Student: The target is a DUF7352 domain-containing protein: MKLKIYKYPLTTKDSQVITLPAESTVLSIKNQHEVPVLYAAVNTACEIEGYVNIECRGTGQPLNGKEVAEITETLLFQNGNLALHFFAQKFPQVLRPKEVRN

The starting nanobody, numbered sequentially along its chain, is: QVQLQESGGGLVQPGGSLRLSCAASGFTFSILLSSWVRQAPGEGREWVSFIEVDTGYIYYADSVKGRFTIARDNVKNTLYLLMDSLKSDDTAVYYCAKVVKVSPNQSDLYWGQGTQVTVSS

All complexes here are computer models, and the binding outcomes drawn from them are predictions rather than measurements.

What does Q106S/D108H do in the binder's CDR3?

Tutor: Predicted affinity is about the same, so the start remains the baseline, the best design so far. Q106 only grazes the target and has little to lose. H108 trades a salt bridge with target K13 for packing against target S15, and these changes may offset each other.

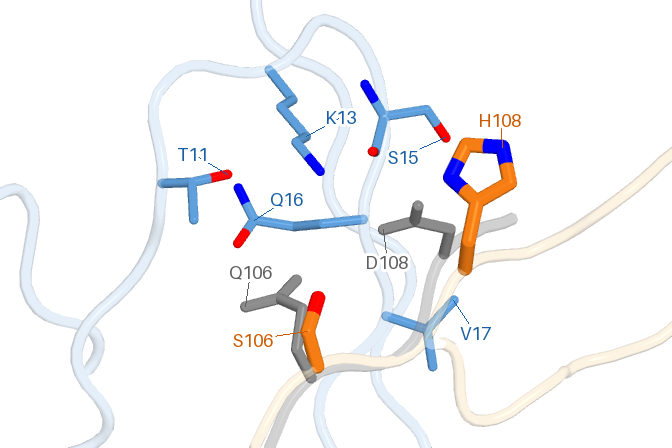
Q106S/D108H near target T11, K13, S15, Q16 and V17, with old side chains gray, new ones orange and target residues blue. These views use one predicted model apiece and draw its polar contacts as dashes; the text goes by what most predictions agree on, which may be fewer bonds.

Student: What about L33F/Y59G/Q106I, one substitution in each CDR?

Tutor: It is predicted to weaken binding greatly, and no reliable complex emerges. In the baseline, L33 rests against target Y51 and F91, and Y59 against target P92. Phenylalanine may crowd the first site while glycine empties the second, but their effects cannot be separated.

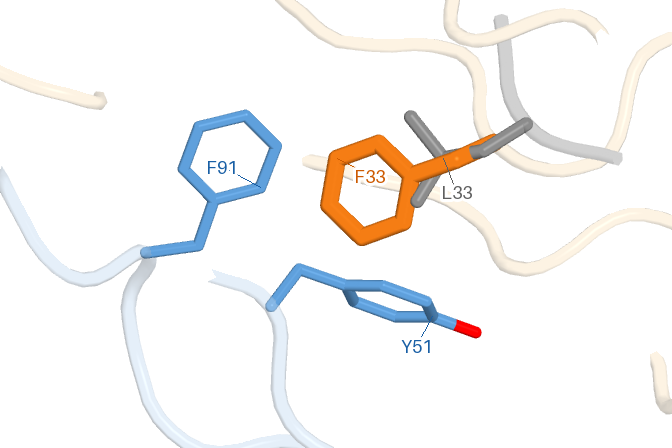
L33F beside target Y51 and F91.

Student: And V99I in CDR3?

Tutor: Predicted binding is essentially unchanged. Isoleucine keeps valine's contacts with target V17 and F91 and also reaches Y51. Binder E52 loses its salt bridge to target R96, however, perhaps cancelling any gain.

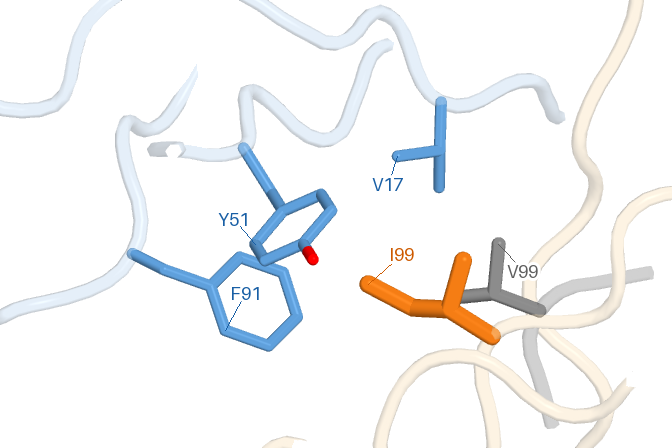
V99I among target V17, Y51 and F91.

Student: How does E52I/D108H fare?

Tutor: This variant is predicted to bind more tightly and becomes the baseline. In CDR2, I52 gives up glutamate's hydrogen bond to target Y51 and salt bridge to R96, but lays a nonpolar surface against that tyrosine. H108 exchanges the salt bridge with target K13 for a hydrogen bond to the target's S15 backbone. Either substitution could be responsible.

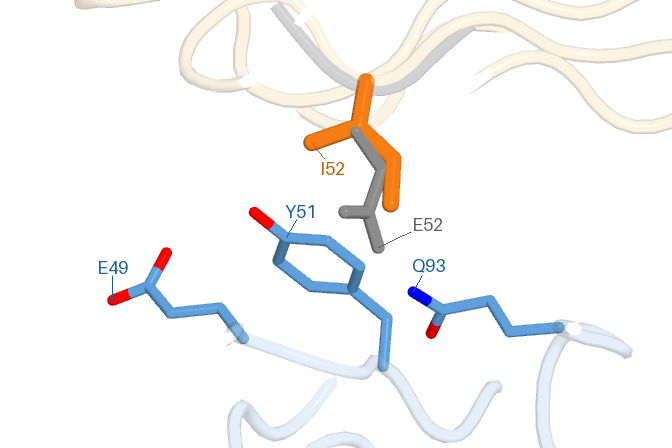
E52I near target E49, Y51 and Q93, with the old binder overlaid on the new pose.

Student: What if N105T is added in CDR3?

Tutor: Predicted affinity holds level, and the baseline stays. Neither asparagine nor threonine makes a lasting target contact in this pose.

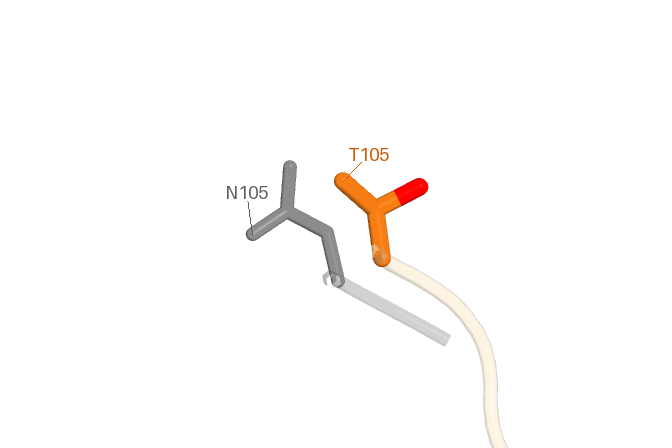
N105T, with no target residue close enough to draw.

Student: What happens with L33M/T55V/Q106H?

Tutor: Predicted affinity is lower. M33 still meets target Y51 and F91, V55 in CDR2 just brushes target I48, and H106 finds no stable partner. The pose shifts, but the contacts do not clearly explain the loss.

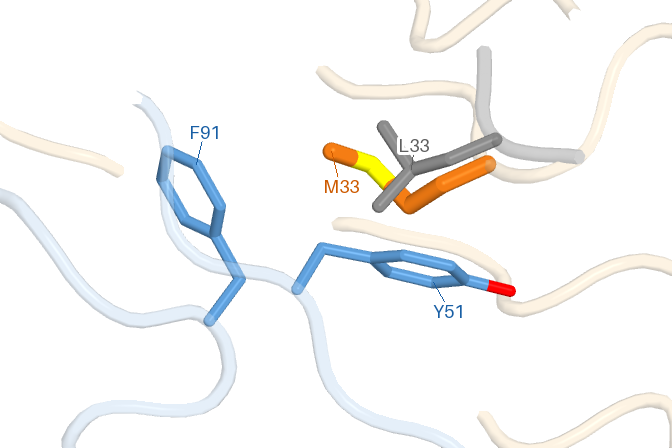
L33M beside target Y51 and F91.

Student: And I52E/N105T?

Tutor: The pair is predicted to diminish binding. E52 lies against target Y51 and hydrogen-bonds to Q93, while T105 stays unengaged. Since N105T alone is neutral, glutamate is the likelier cause, perhaps because its charge sits at the interface without a salt bridge.

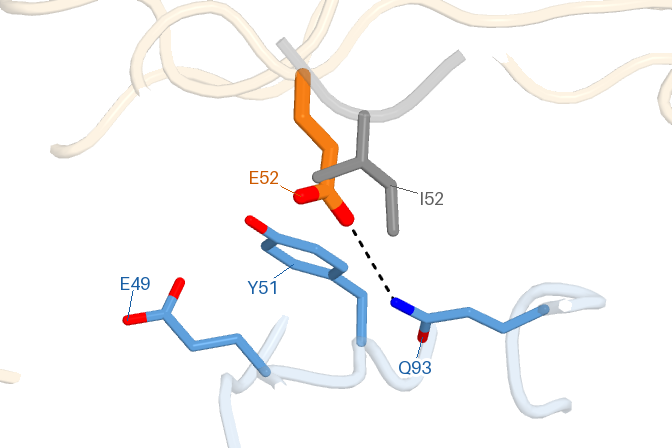
I52E near target E49, Y51 and Q93.

Student: What does H108D/L109M do in CDR3?

Tutor: It is predicted to weaken binding. D108 regains the salt bridge with target K13 but loses histidine's hydrogen bond to target S15. M109 touches target V17 and N53 as well as F91, so reaching more residues need not mean a better fit.

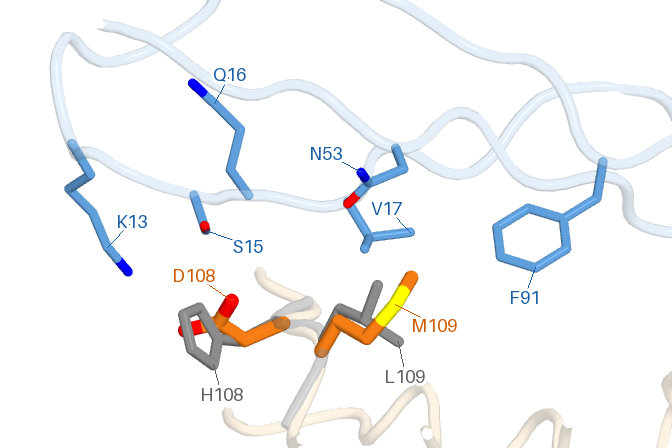
H108D/L109M with target K13, S15, Q16, V17, N53 and F91.

Student: How about L32F/I52H/Y57G, across CDR1 and CDR2?

Tutor: Predicted affinity is far lower, with no dependable placement of the binder. In the baseline, L32 and I52 both lean on target Y51, and Y57 covers target V94 and R96. Reshaping two neighbors of Y51 while removing an aromatic ring may disrupt that whole patch.

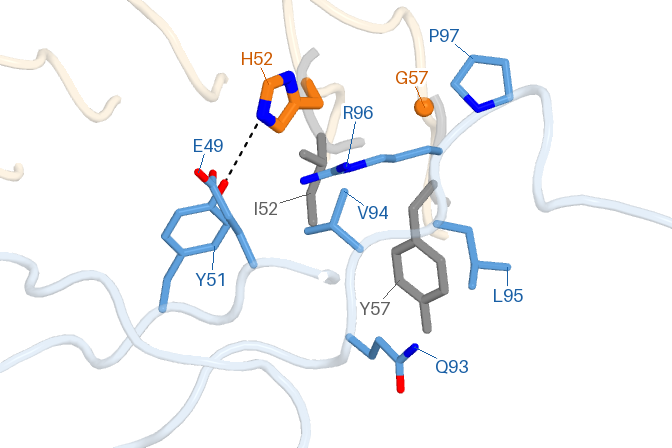
I52H/Y57G near target E49, Y51 and Q93 through P97.

Student: And V99L/L109Y?

Tutor: This variant is predicted to bind much more weakly, and its pose is uncertain. Both original side chains contact target F91, with V99 also meeting V17. There may be too little room to enlarge both.

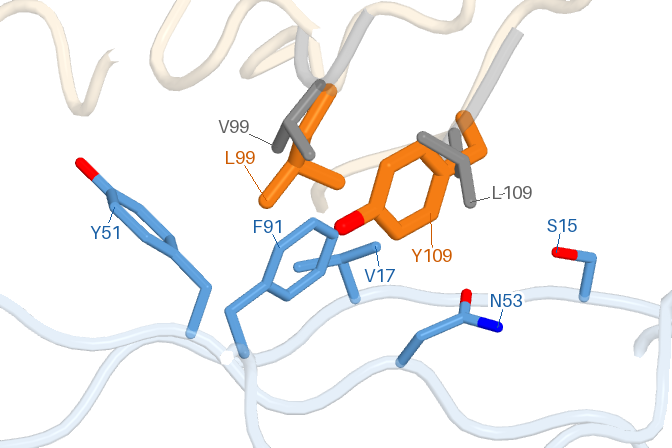
V99L/L109Y overlaid on the baseline pose, near target S15, V17, Y51, N53 and F91.

Student: What comes of Y57M/Y59F/L109K?

Tutor: Together they are predicted to diminish binding sharply, leaving no trustworthy pose. Lysine puts a charge where leucine meets the nonpolar ring of target F91, a plausible penalty. The CDR2 substitutions could also disturb packing on target P92, V94 and R96.

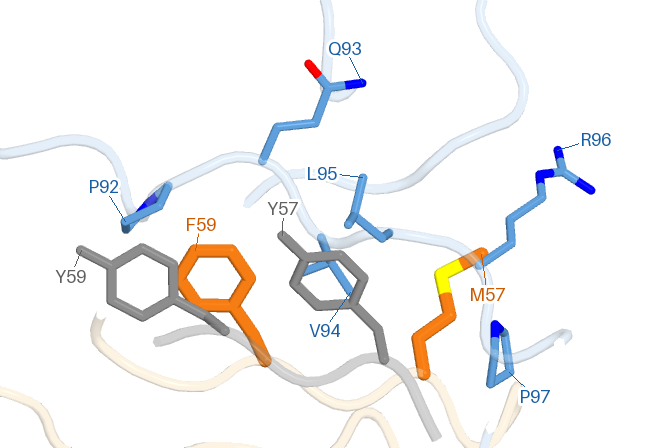
Y57M/Y59F along target P92 through P97.

Student: What about I52E/V99A/N105T?

Tutor: It is predicted to boost binding and becomes the baseline. The pose shifts, with the smaller A99 keeping target V17 but releasing F91. Binder T105 and L109 now form backbone-to-backbone hydrogen bonds with target T19 and S15, respectively, pairing CDR3 along a target strand. E52 hydrogen-bonds to target Y51 and forms a salt bridge with R96, despite the target's like-charged E49 nearby.

Only V99A separates this variant from I52E/N105T, so alanine makes the difference in this background. Its small size probably lets CDR3 settle against the strand.

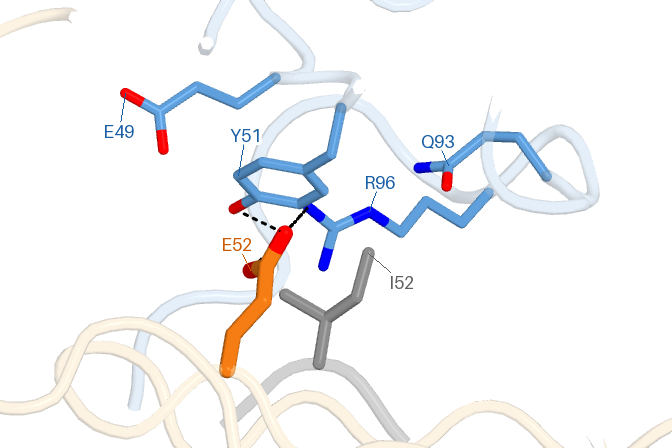
I52E with target E49, Y51, Q93 and R96.

Student: How does L109I compare with that baseline?

Tutor: Predicted affinity is much lower. Isoleucine still contacts target S15, Q16 and V17, but the backbone hydrogen bond to S15 disappears, as does binder W111's bond to that serine. Branching next to the backbone may hinder strand pairing.

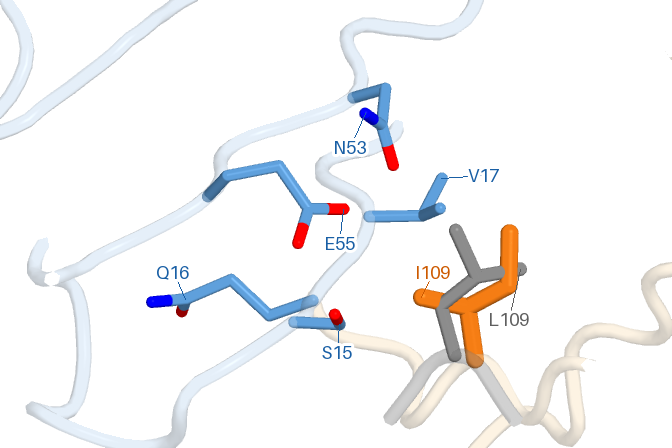
L109I near target S15, Q16, V17, N53 and E55.

Student: And L32I/F50E/T105N?

Tutor: These are predicted to weaken binding severely, and the complex cannot be modeled with confidence. F50 in CDR2 normally sits against target F91, where a carboxylate seems a poor replacement. Disturbing L32's contact with target Y51 or T105's pairing with target T19 may contribute.

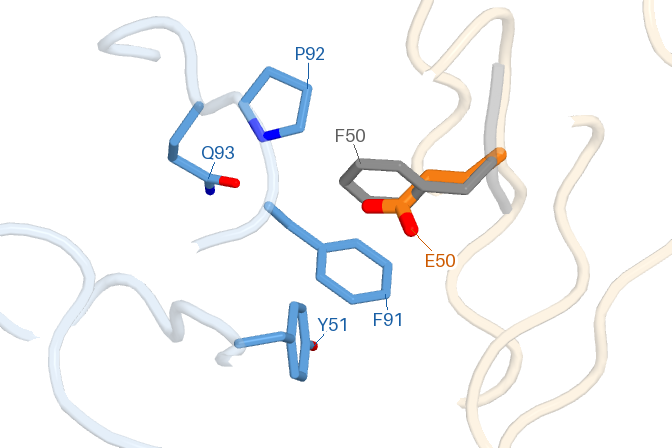
F50E overlaid on the baseline pose, near target Y51, F91, P92 and Q93.

Student: What does F50I do alone?

Tutor: The variant is predicted to bind far more weakly. I50 touches target P92 instead of F91, the pose moves, and binder R45, W47 and A99 each lose packing. Being hydrophobic is apparently not enough here.

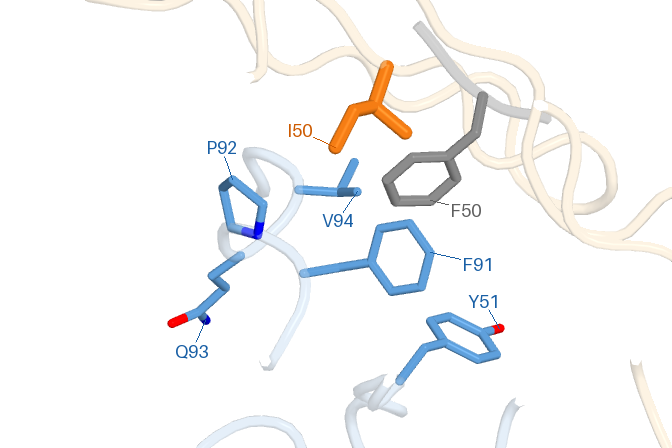
F50I with target Y51 and F91 through V94.

Student: And E52F?

Tutor: It is predicted to diminish binding greatly. Phenylalanine lies against target Y51 and V94 but can supply neither the hydrogen bond to Y51 nor the salt bridge to R96. Isoleucine serves in the earlier pose, so this loss may reflect the ring's bulk or a greater reliance on those polar bonds after the shift.

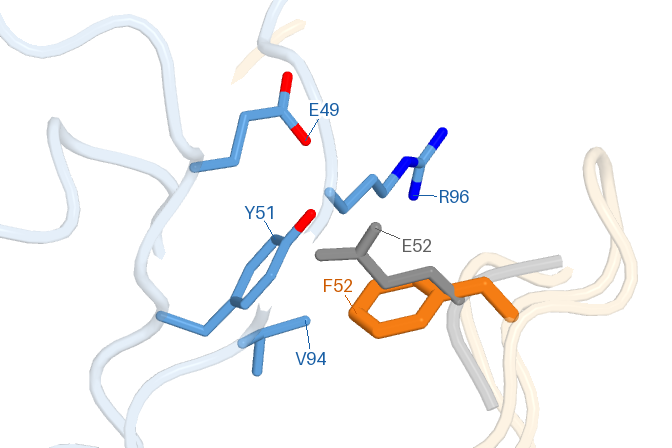
E52F near target E49, Y51, V94 and R96.

Student: What happens with H108D by itself?

Tutor: This substitution is predicted to strengthen binding and joins the baseline. Histidine only rests against target K13 in this pose, whereas aspartate adds a salt bridge, the likely source of the gain. In the binder's framework, Q39 gains a hydrogen bond to the target's G65 backbone, and Y95 meets target K66. The earlier loss with H108D/L109M may therefore stem from the methionine or the different pose.

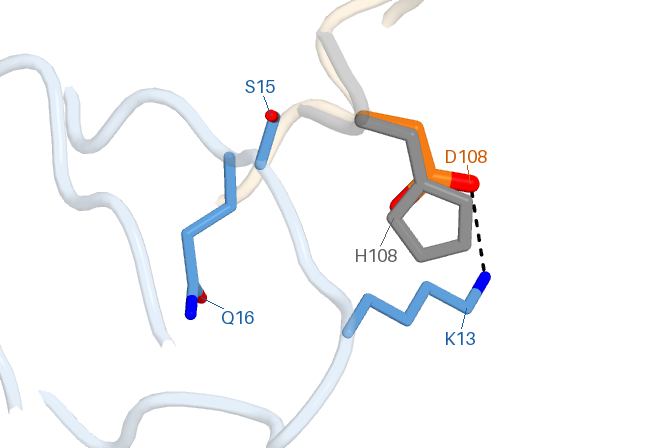
H108D beside target K13, S15 and Q16.

Student: How does F50M fare?

Tutor: Predicted affinity is far lower. Methionine reaches target F91 and Q93, yet binder E52 loses its salt bridge, and binder Q39 and R45 lose hydrogen bonds to target G65 and Q89. A rigid aromatic ring may position the wider interface in a way a flexible chain cannot.

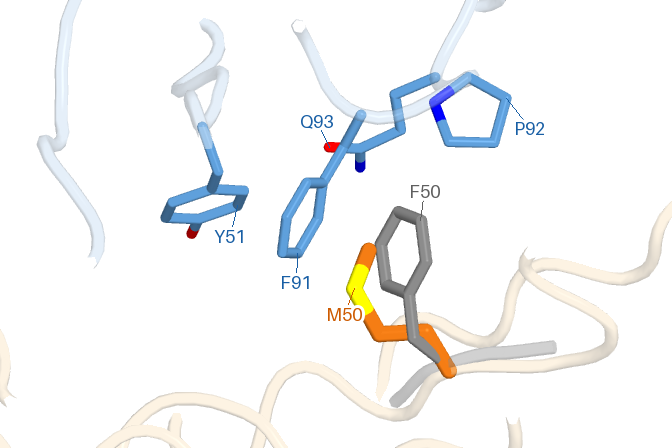
F50M near target Y51, F91, P92 and Q93.

Student: And A99V/L109M?

Tutor: The pair is predicted to weaken binding markedly. V99 still touches target V17, and M109 extends to target N53, but its backbone bond to target S15 is gone. Either substitution could be pushing CDR3 out of its strand pairing.

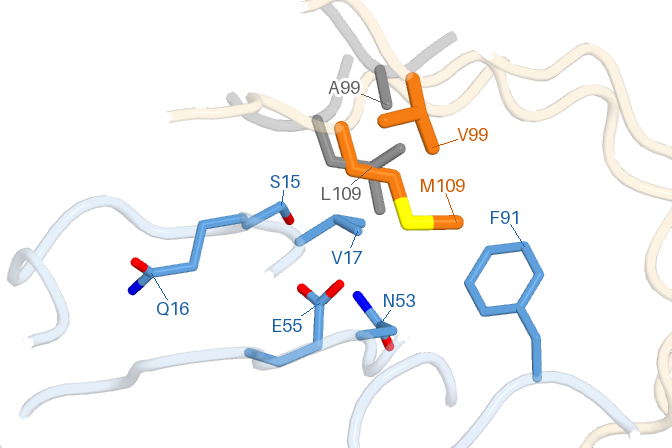
A99V/L109M with target S15, Q16, V17, N53, E55 and F91.

Student: Which design comes out best overall?

Tutor: The one carrying V99A/N105T relative to the start, with E52 and D108 back in place. Its predicted affinity is far higher than the start's, and its interface is modeled with confidence: QVQLQESGGGLVQPGGSLRLSCAASGFTFSILLSSWVRQAPGEGREWVSFIEVDTGYIYYADSVKGRFTIARDNVKNTLYLLMDSLKSDDTAVYYCAKAVKVSPTQSDLYWGQGTQVTVSS

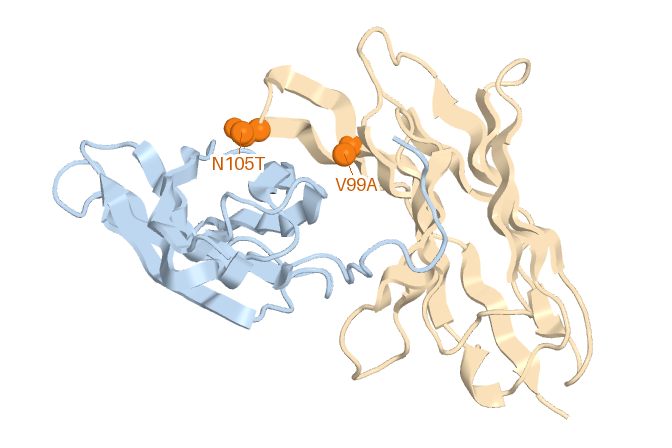
The final complex, with the target pale blue, the binder pale orange and side chains that differ from the start as orange spheres.

Student: So what does this target want from a binder?

Tutor: The predictions favor a CDR3 that pairs with the target's strand, with binder T105, S107 and L109 bonding through their backbones to target T19, V17 and S15. That arrangement does best with a small alanine at 99, leucine at 109 and aspartate at 108 facing target K13.

They also favor nonpolar cover for target Y51, F91 and P92, supplied by binder L32, L33, W47, F50 and Y59, with phenylalanine preferred over every alternative tried at 50. In the final pose, glutamate at 52 suits target Y51 and R96, while framework Q39, R45 and W111 add polar bonds.

The changes to avoid are removing the ring at 50, putting a ring at 52, replacing L109 even with isoleucine, and probably adding bulk at 99.